The target is a Clp amino terminal domain-containing protein, a pathogenicity island component from Streptosporangiales.

Target sequence: MRVFHRRIKVLHRPVSPLLTWNAIRTLDLAGKEAADHRHAHIAPEHLLLALTRFESGMAVKALDELGISPQTTLSEVERHIEPGSSAPAGEIPLSPRTERVLRLSHHEATLLGKCHVGTEHLLLGILAEGESIAARILTMMGADLSATRRGVIRVLLREAHEA

Starting minibinder sequence: MSEEEREEDEEWLEFLFSSVDIFFEEMRRLIERHGLGELEEERRRLKRELLRRLRRARRSGKSRDLSIAAVSVLRVQNRFKELVQERIAR

Modelled complex:
Amino acid sequence: MRVFHRRIKVLHRPVSPLLTWNAIRTLDLAGKEAADHRHAHIAPEHLLLALTRFESGMAVKALDELGISPQTTLSEVERHIEPGSSAPAGEIPLSPRTERVLRLSHHEATLLGKCHVGTEHLLLGILAEGESIAARILTMMGADLSATRRGVIRVLLREAHEA
Amino acid sequence: MSEEEREEDEEWLEFLFSSVDIFFEEMRRLIERHGLGELEEERRRLKRELLRRLRRARRSGKSRDLSIAAVSVLRVQNRFKELVQERIAR
């Protein structure tokens, strides 16, 4: 796995999570999703949409363990997202809730013994924050935090044996 | 605690036990193939420790003990695999 170090400064204290390549790409795609929906901030919903784009990524594999396809996830999120009025010019900032998601993603990575935040930890971060539309959609589909963490661990242990 | 929850926990435990057995057998083969016999005692020690923790979690029936055991399996197996791979690369 190729890792690119991207530091994200959040709040007053710098929070500098190291991100995997797929996690960096996910954040970039989330920005594009926010722009395409004409939203002023990147919300956890945009992050979840972006996660579905990486069908071979760990987040999608974990959801697959729970019987949740990326196509189903995409459909449910799109049903709940309304178009915005206009996006700001330039880069679209993270919402405060998305900043909390990233902080919780770093916590989830640490709990699983990783120093880099991957797509699986972004998924767990959405669920750990728990209050976004994205988290509620996931929970409705059967991907609560506990079940999803077991799914992540299952994939990680299986792939460790194959590598 | 519902019957369904107990069945899910037992299936999870069986997966974790299987993962430990499969992983440490794979490591035994790698150690033998690459002449890393100095790691064999540590391999056996780590396997025993993880199995002990899993058996404790099963006996206690406590969700917290099960969660701790599952994370331990993941962290210990990753760390030991990294050690073996580092020694192969030398």

All structures and all effects of substitutions described here are computed predictions, not measurements.

## Trial 1: Trp12 to His

Trp12, in the binder's first helix, lies against the target's Arg150, Ile153 and Arg154. With His in its place, predicted binding is far weaker, and the starting design remains the parent, on which the next substitution is made. The variant cannot be placed reliably on the target. A smaller, more polar ring probably covers this patch poorly.

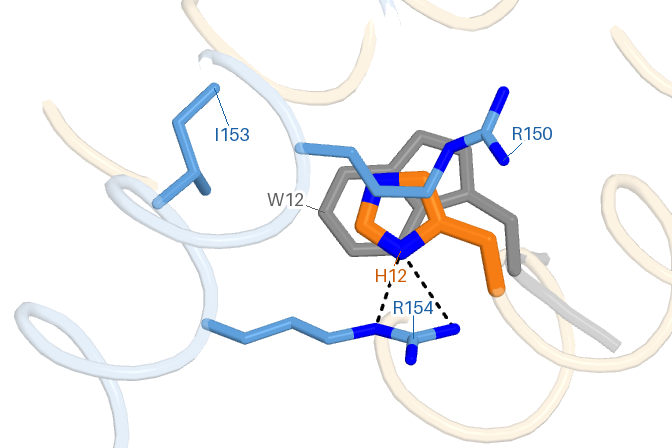
Trp12 to His, with the old side chain in gray, the new one in orange, and target residues Arg150, Ile153 and Arg154 in blue. Each close-up shows one of several predicted models, with close polar atoms joined by dashes; a bond that most other predictions lack is treated as absent in the text.

## Trial 2: Ser19 to Leu

Further along the same helix, Leu replaces Ser19, which grazes the target's Leu157 and His161. Predicted affinity falls sharply, and the substitution is discarded. No dependable bound structure emerges, so contacts cannot explain the loss, although Leu may be too bulky for the space.

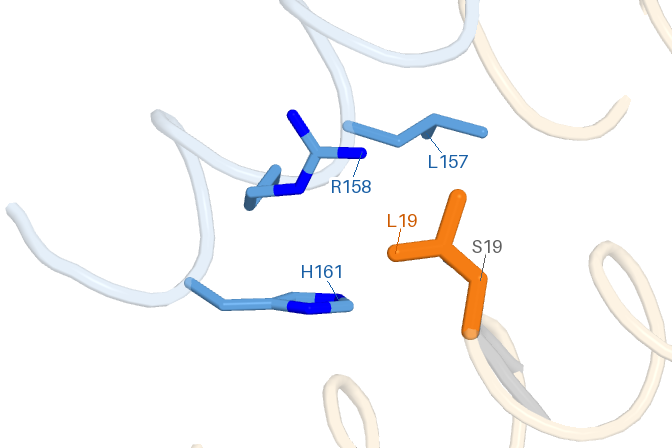
Ser19 to Leu, with the variant overlaid on the parent's pose beside target residues Leu157, Arg158 and His161.

## Trial 3: Ala70 to Gly

Ala70, in the binder's third helix, is in slight contact with the target's Ile153. Changing it to Gly makes predicted binding stronger, and this variant becomes the parent. Gly70 meets Ile153 just as lightly, so the contacts offer no explanation. Removing the methyl group may let the helix settle more comfortably against the target.

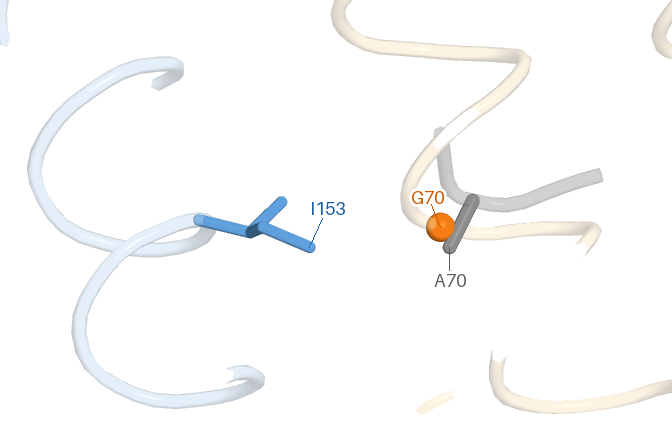
Ala70 to Gly, next to the target's Ile153.

## Trial 4: Glu26 to Leu

Glu26 of the first helix, which in the parent only brushes the target's His161, becomes Leu. Predicted affinity is about the same, and the parent is kept. Leu26 rests more fully on His161, while the binder's Ser67 and the backbone of its Ser63 gain hydrogen bonds to the target's Arg150. These added contacts bring no evident benefit.

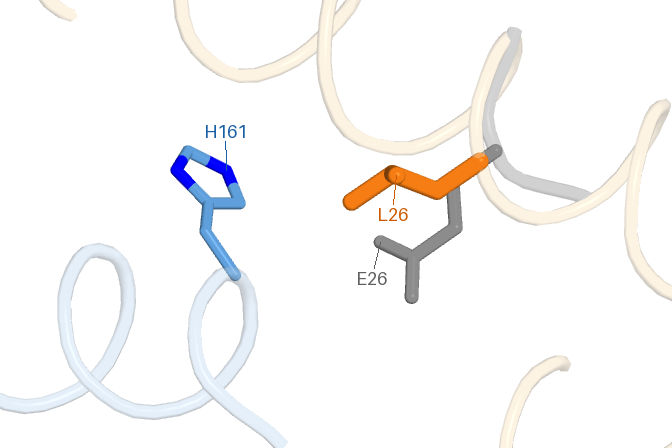
Glu26 to Leu, shown with the target's His161.

## Trial 5: Ser67 to Asp

In the third helix, Asp replaces Ser67, which just reaches the target's Arg149. The result is a predicted gain, and Asp67 joins Gly70 in the parent. The new carboxylate forms a hydrogen bond with the target's Ser146 and a salt bridge with its Arg150; elsewhere, binder Arg75 gains contact with target Leu112. A negative charge likely suits this arginine-rich stretch of the target.

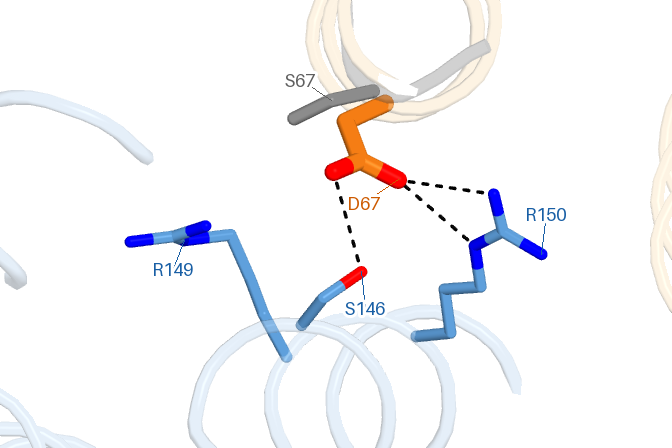
Ser67 to Asp, among target residues Ser146, Arg149 and Arg150.

## Trial 6: Trp12 to Phe

The binder's Trp12, still lying across the target's Arg150, Ile153 and Arg154, is changed to Phe. Predicted binding is essentially unchanged, and Trp stays. Phe12 reaches the same residues, although binder Leu74 loses contact with target Ile153. Taken with the His variant, this suggests that the position needs a sizeable hydrophobic ring, but not specifically an indole.

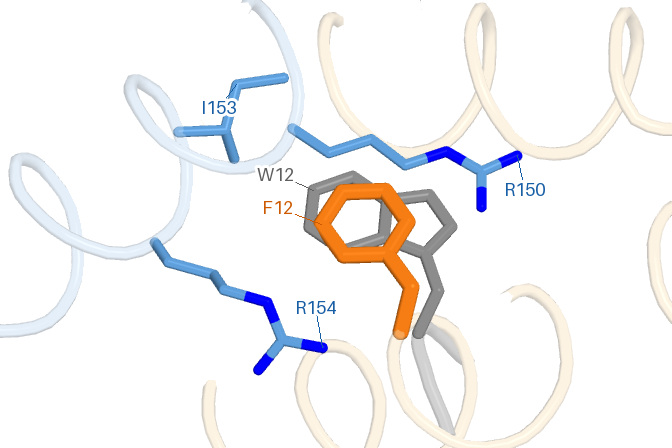
Trp12 to Phe, with the target's Arg150, Ile153 and Arg154.

## Trial 7: Arg90 to Ala

Arg90, in a loop at the binder's C terminus, has no persistent contact with the target. Shortening it to Ala leaves predicted affinity much as it was, and the parent stands. Ala90 finds no lasting partner either, as expected outside the interface.

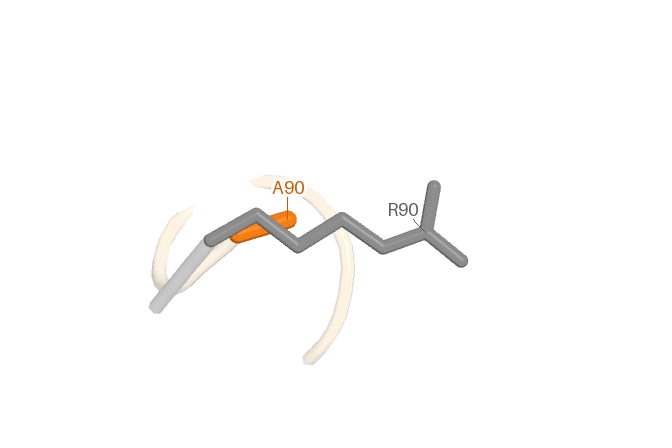
Arg90 to Ala, with no target residue near enough to draw.

## Trial 8: Asp67 to Gln

Gln replaces the binder's Asp67, the partner of target Ser146 and Arg150. Predicted affinity is lower, so Asp is retained. Gln67 gives up both interactions and instead leans on the target's Arg149, forming a hydrogen bond with it. A neutral amide apparently cannot make up for the lost charge pairing.

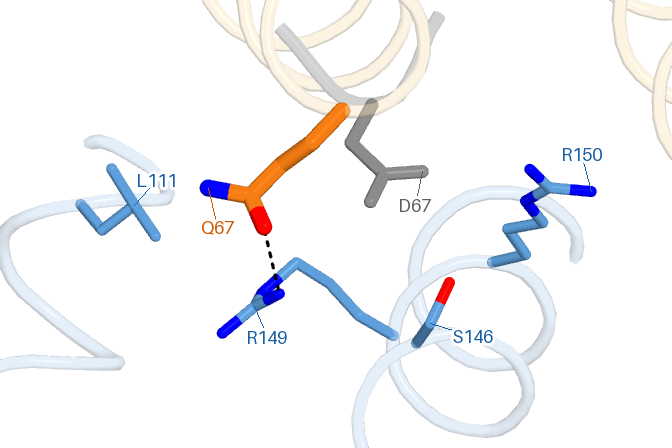
Asp67 to Gln, with target residues Leu111, Ser146, Arg149 and Arg150.

## Trial 9: Asp9 to Asn

Asp9, in the first helix, also forms a salt bridge with the target's Arg150. With Asn, its neutral counterpart, predicted binding holds steady, and the substitution is not adopted. Asn9 makes a hydrogen bond to Arg150. Charge seems dispensable here, perhaps because the binder's Asp67 already pairs with that arginine.

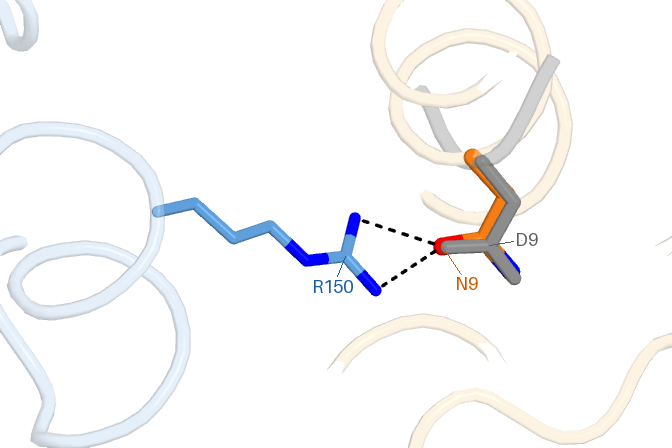
Asp9 to Asn, beside the target's Arg150.

## Trial 10: Glu26 to Asp

The binder's Glu26, in glancing contact with target His161, is shortened to Asp. There is no clear predicted gain or loss, and Glu remains. Asp26 forms a hydrogen bond with His161, but the similar outcomes for Glu, Leu and Asp suggest that this position contributes little.

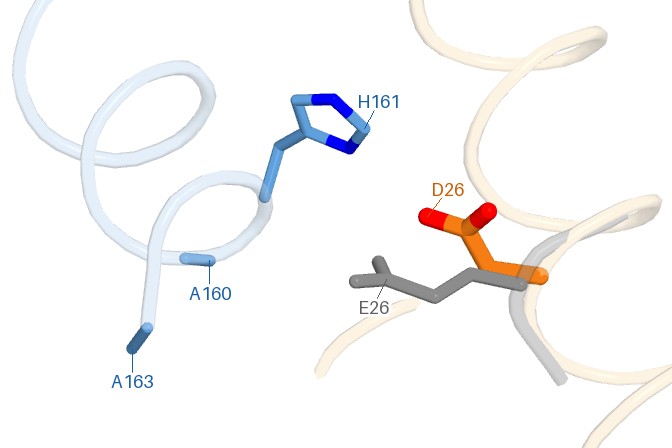
Glu26 to Asp, near target residues Ala160, His161 and Ala163.

## Trial 11: Arg75 to Gln

From the third helix, Arg75 donates hydrogen bonds to the target's backbone at Thr110 and Leu111 and lies along its Leu112 and Gly113. When it becomes Gln, predicted binding is weaker, and the parent keeps Arg. Of these contacts, Gln75 preserves only the bond to Leu111. The reach and branched guanidinium group of Arg probably let it engage the carbonyls at this helix end more fully.

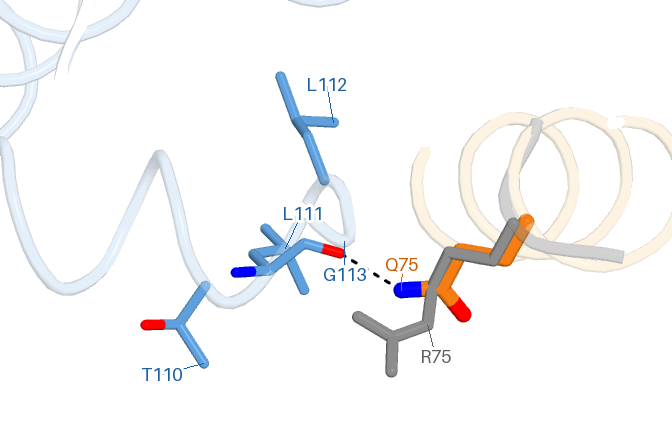
Arg75 to Gln, with the target's Thr110, Leu111, Leu112 and Gly113.

## Trial 12: Phe15 to Ile

Phe15, which sits in the first helix against the target's Arg154 and Leu157, is replaced by Ile. A large predicted loss follows, and Phe is kept. Ile15 contacts Arg154 but not Leu157. The binder's Trp12, Val73 and Arg75 also lose contact with target Arg154, Leu157 and Gly113, respectively, although its Ser63 backbone gains a hydrogen bond to target Arg150. The ring appears to support the surrounding interface in a way the shorter, β-branched Ile cannot.

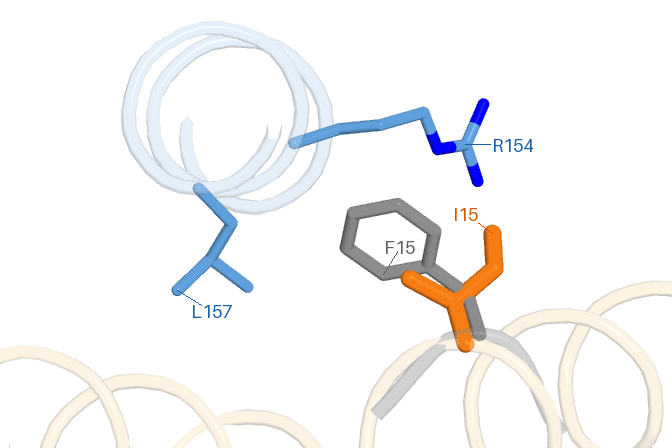
Phe15 to Ile, alongside target residues Arg154 and Leu157.

## Trial 13: Gly70 to Leu

The binder's Gly70, which skims target Ile153, becomes Leu. Predicted affinity is much lower, and Gly stays. Leu70 presses against the target's Arg150 and Ile153, binder Leu66 also meets Arg150, and binder Asn78 forms a hydrogen bond to the backbone of target Leu112. However, the binder's Trp12 loses Ile153, and its Arg75 loses the bond to target Thr110. The added bulk likely shifts the binder at the expense of more valuable contacts.

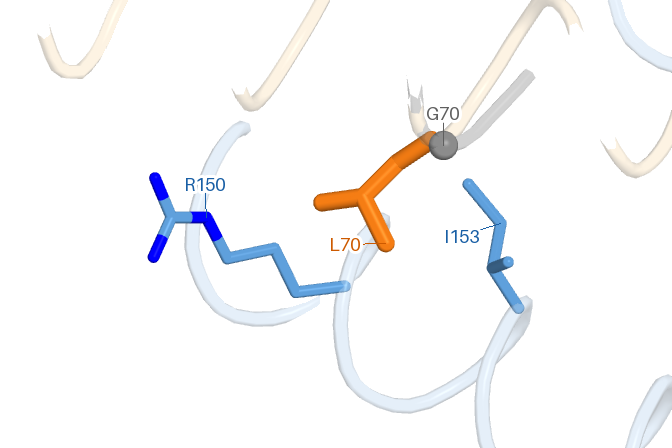
Gly70 to Leu, with the target's Arg150 and Ile153.

## Trial 14: Ile22 to Tyr

In the first helix, Tyr replaces Ile22, which rests on the target's His161. Predicted affinity hardly moves, and the parent is retained. Tyr22 makes the same contact, suggesting that either an aliphatic or an aromatic side chain can serve.

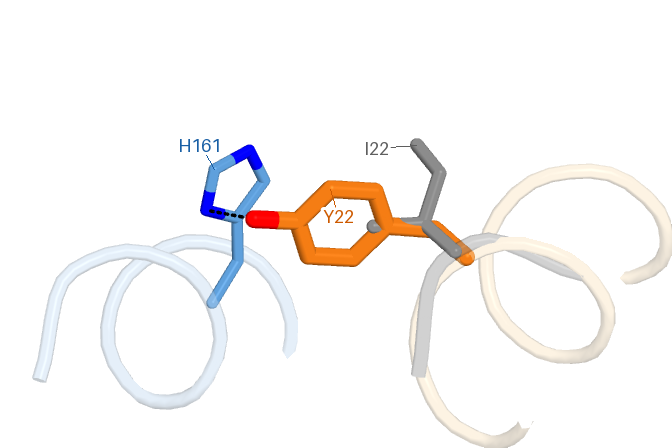
Ile22 to Tyr, beside the target's His161.

## Trial 15: Glu8 to Leu

Glu8, early in the first helix, has only marginal contact with the target's Arg150. Exchanging it for Leu gives comparable predicted binding, and the substitution is not carried forward. Leu8 is equally peripheral, which may explain why removing the charge matters little.

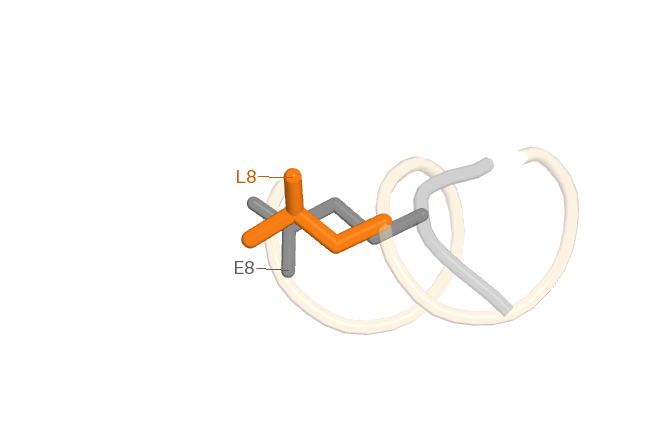
Glu8 to Leu, with no target residue close enough to be shown.

## The final design and the target's preferences

The best design combines Ala70 to Gly with Ser67 to Asp. Its predicted binding is far stronger than that of the starting design, and its interface is modelled with confidence.

Final sequence: MSEEEREEDEEWLEFLFSSVDIFFEEMRRLIERHGLGELEEERRRLKRELLRRLRRARRSGKSRDLDIAGVSVLRVQNRFKELVQERIAR

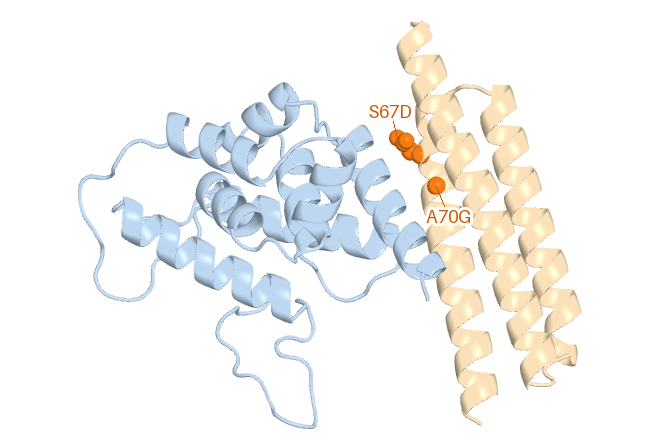
The final complex, with the target in pale blue, the binder in pale orange, and the side chains that differ from the start as orange spheres.

The predictions favor a binder that covers the target's Ile153, Leu157 and neighboring arginines with hydrophobic rings: Trp or Phe at position 12 and Phe at 15. The binder's Val71, Val73 and Leu74, though never varied, extend this nonpolar contact across the target's Leu111, Leu112, Ile153, Leu156 and Leu157. Around that core, the preferred binder residues are Gly at 70, Asp at 67 to engage target Ser146 and Arg150, and Arg at 75 to reach the target backbone at Thr110 and Leu111.

Binder positions 8, 9, 22, 26 and 90 tolerate the substitutions tried. The predictions argue against bulk at 19 or 70, a small polar ring at 12, loss of the ring at 15, and a neutral amide in place of the charge at 67 or 75.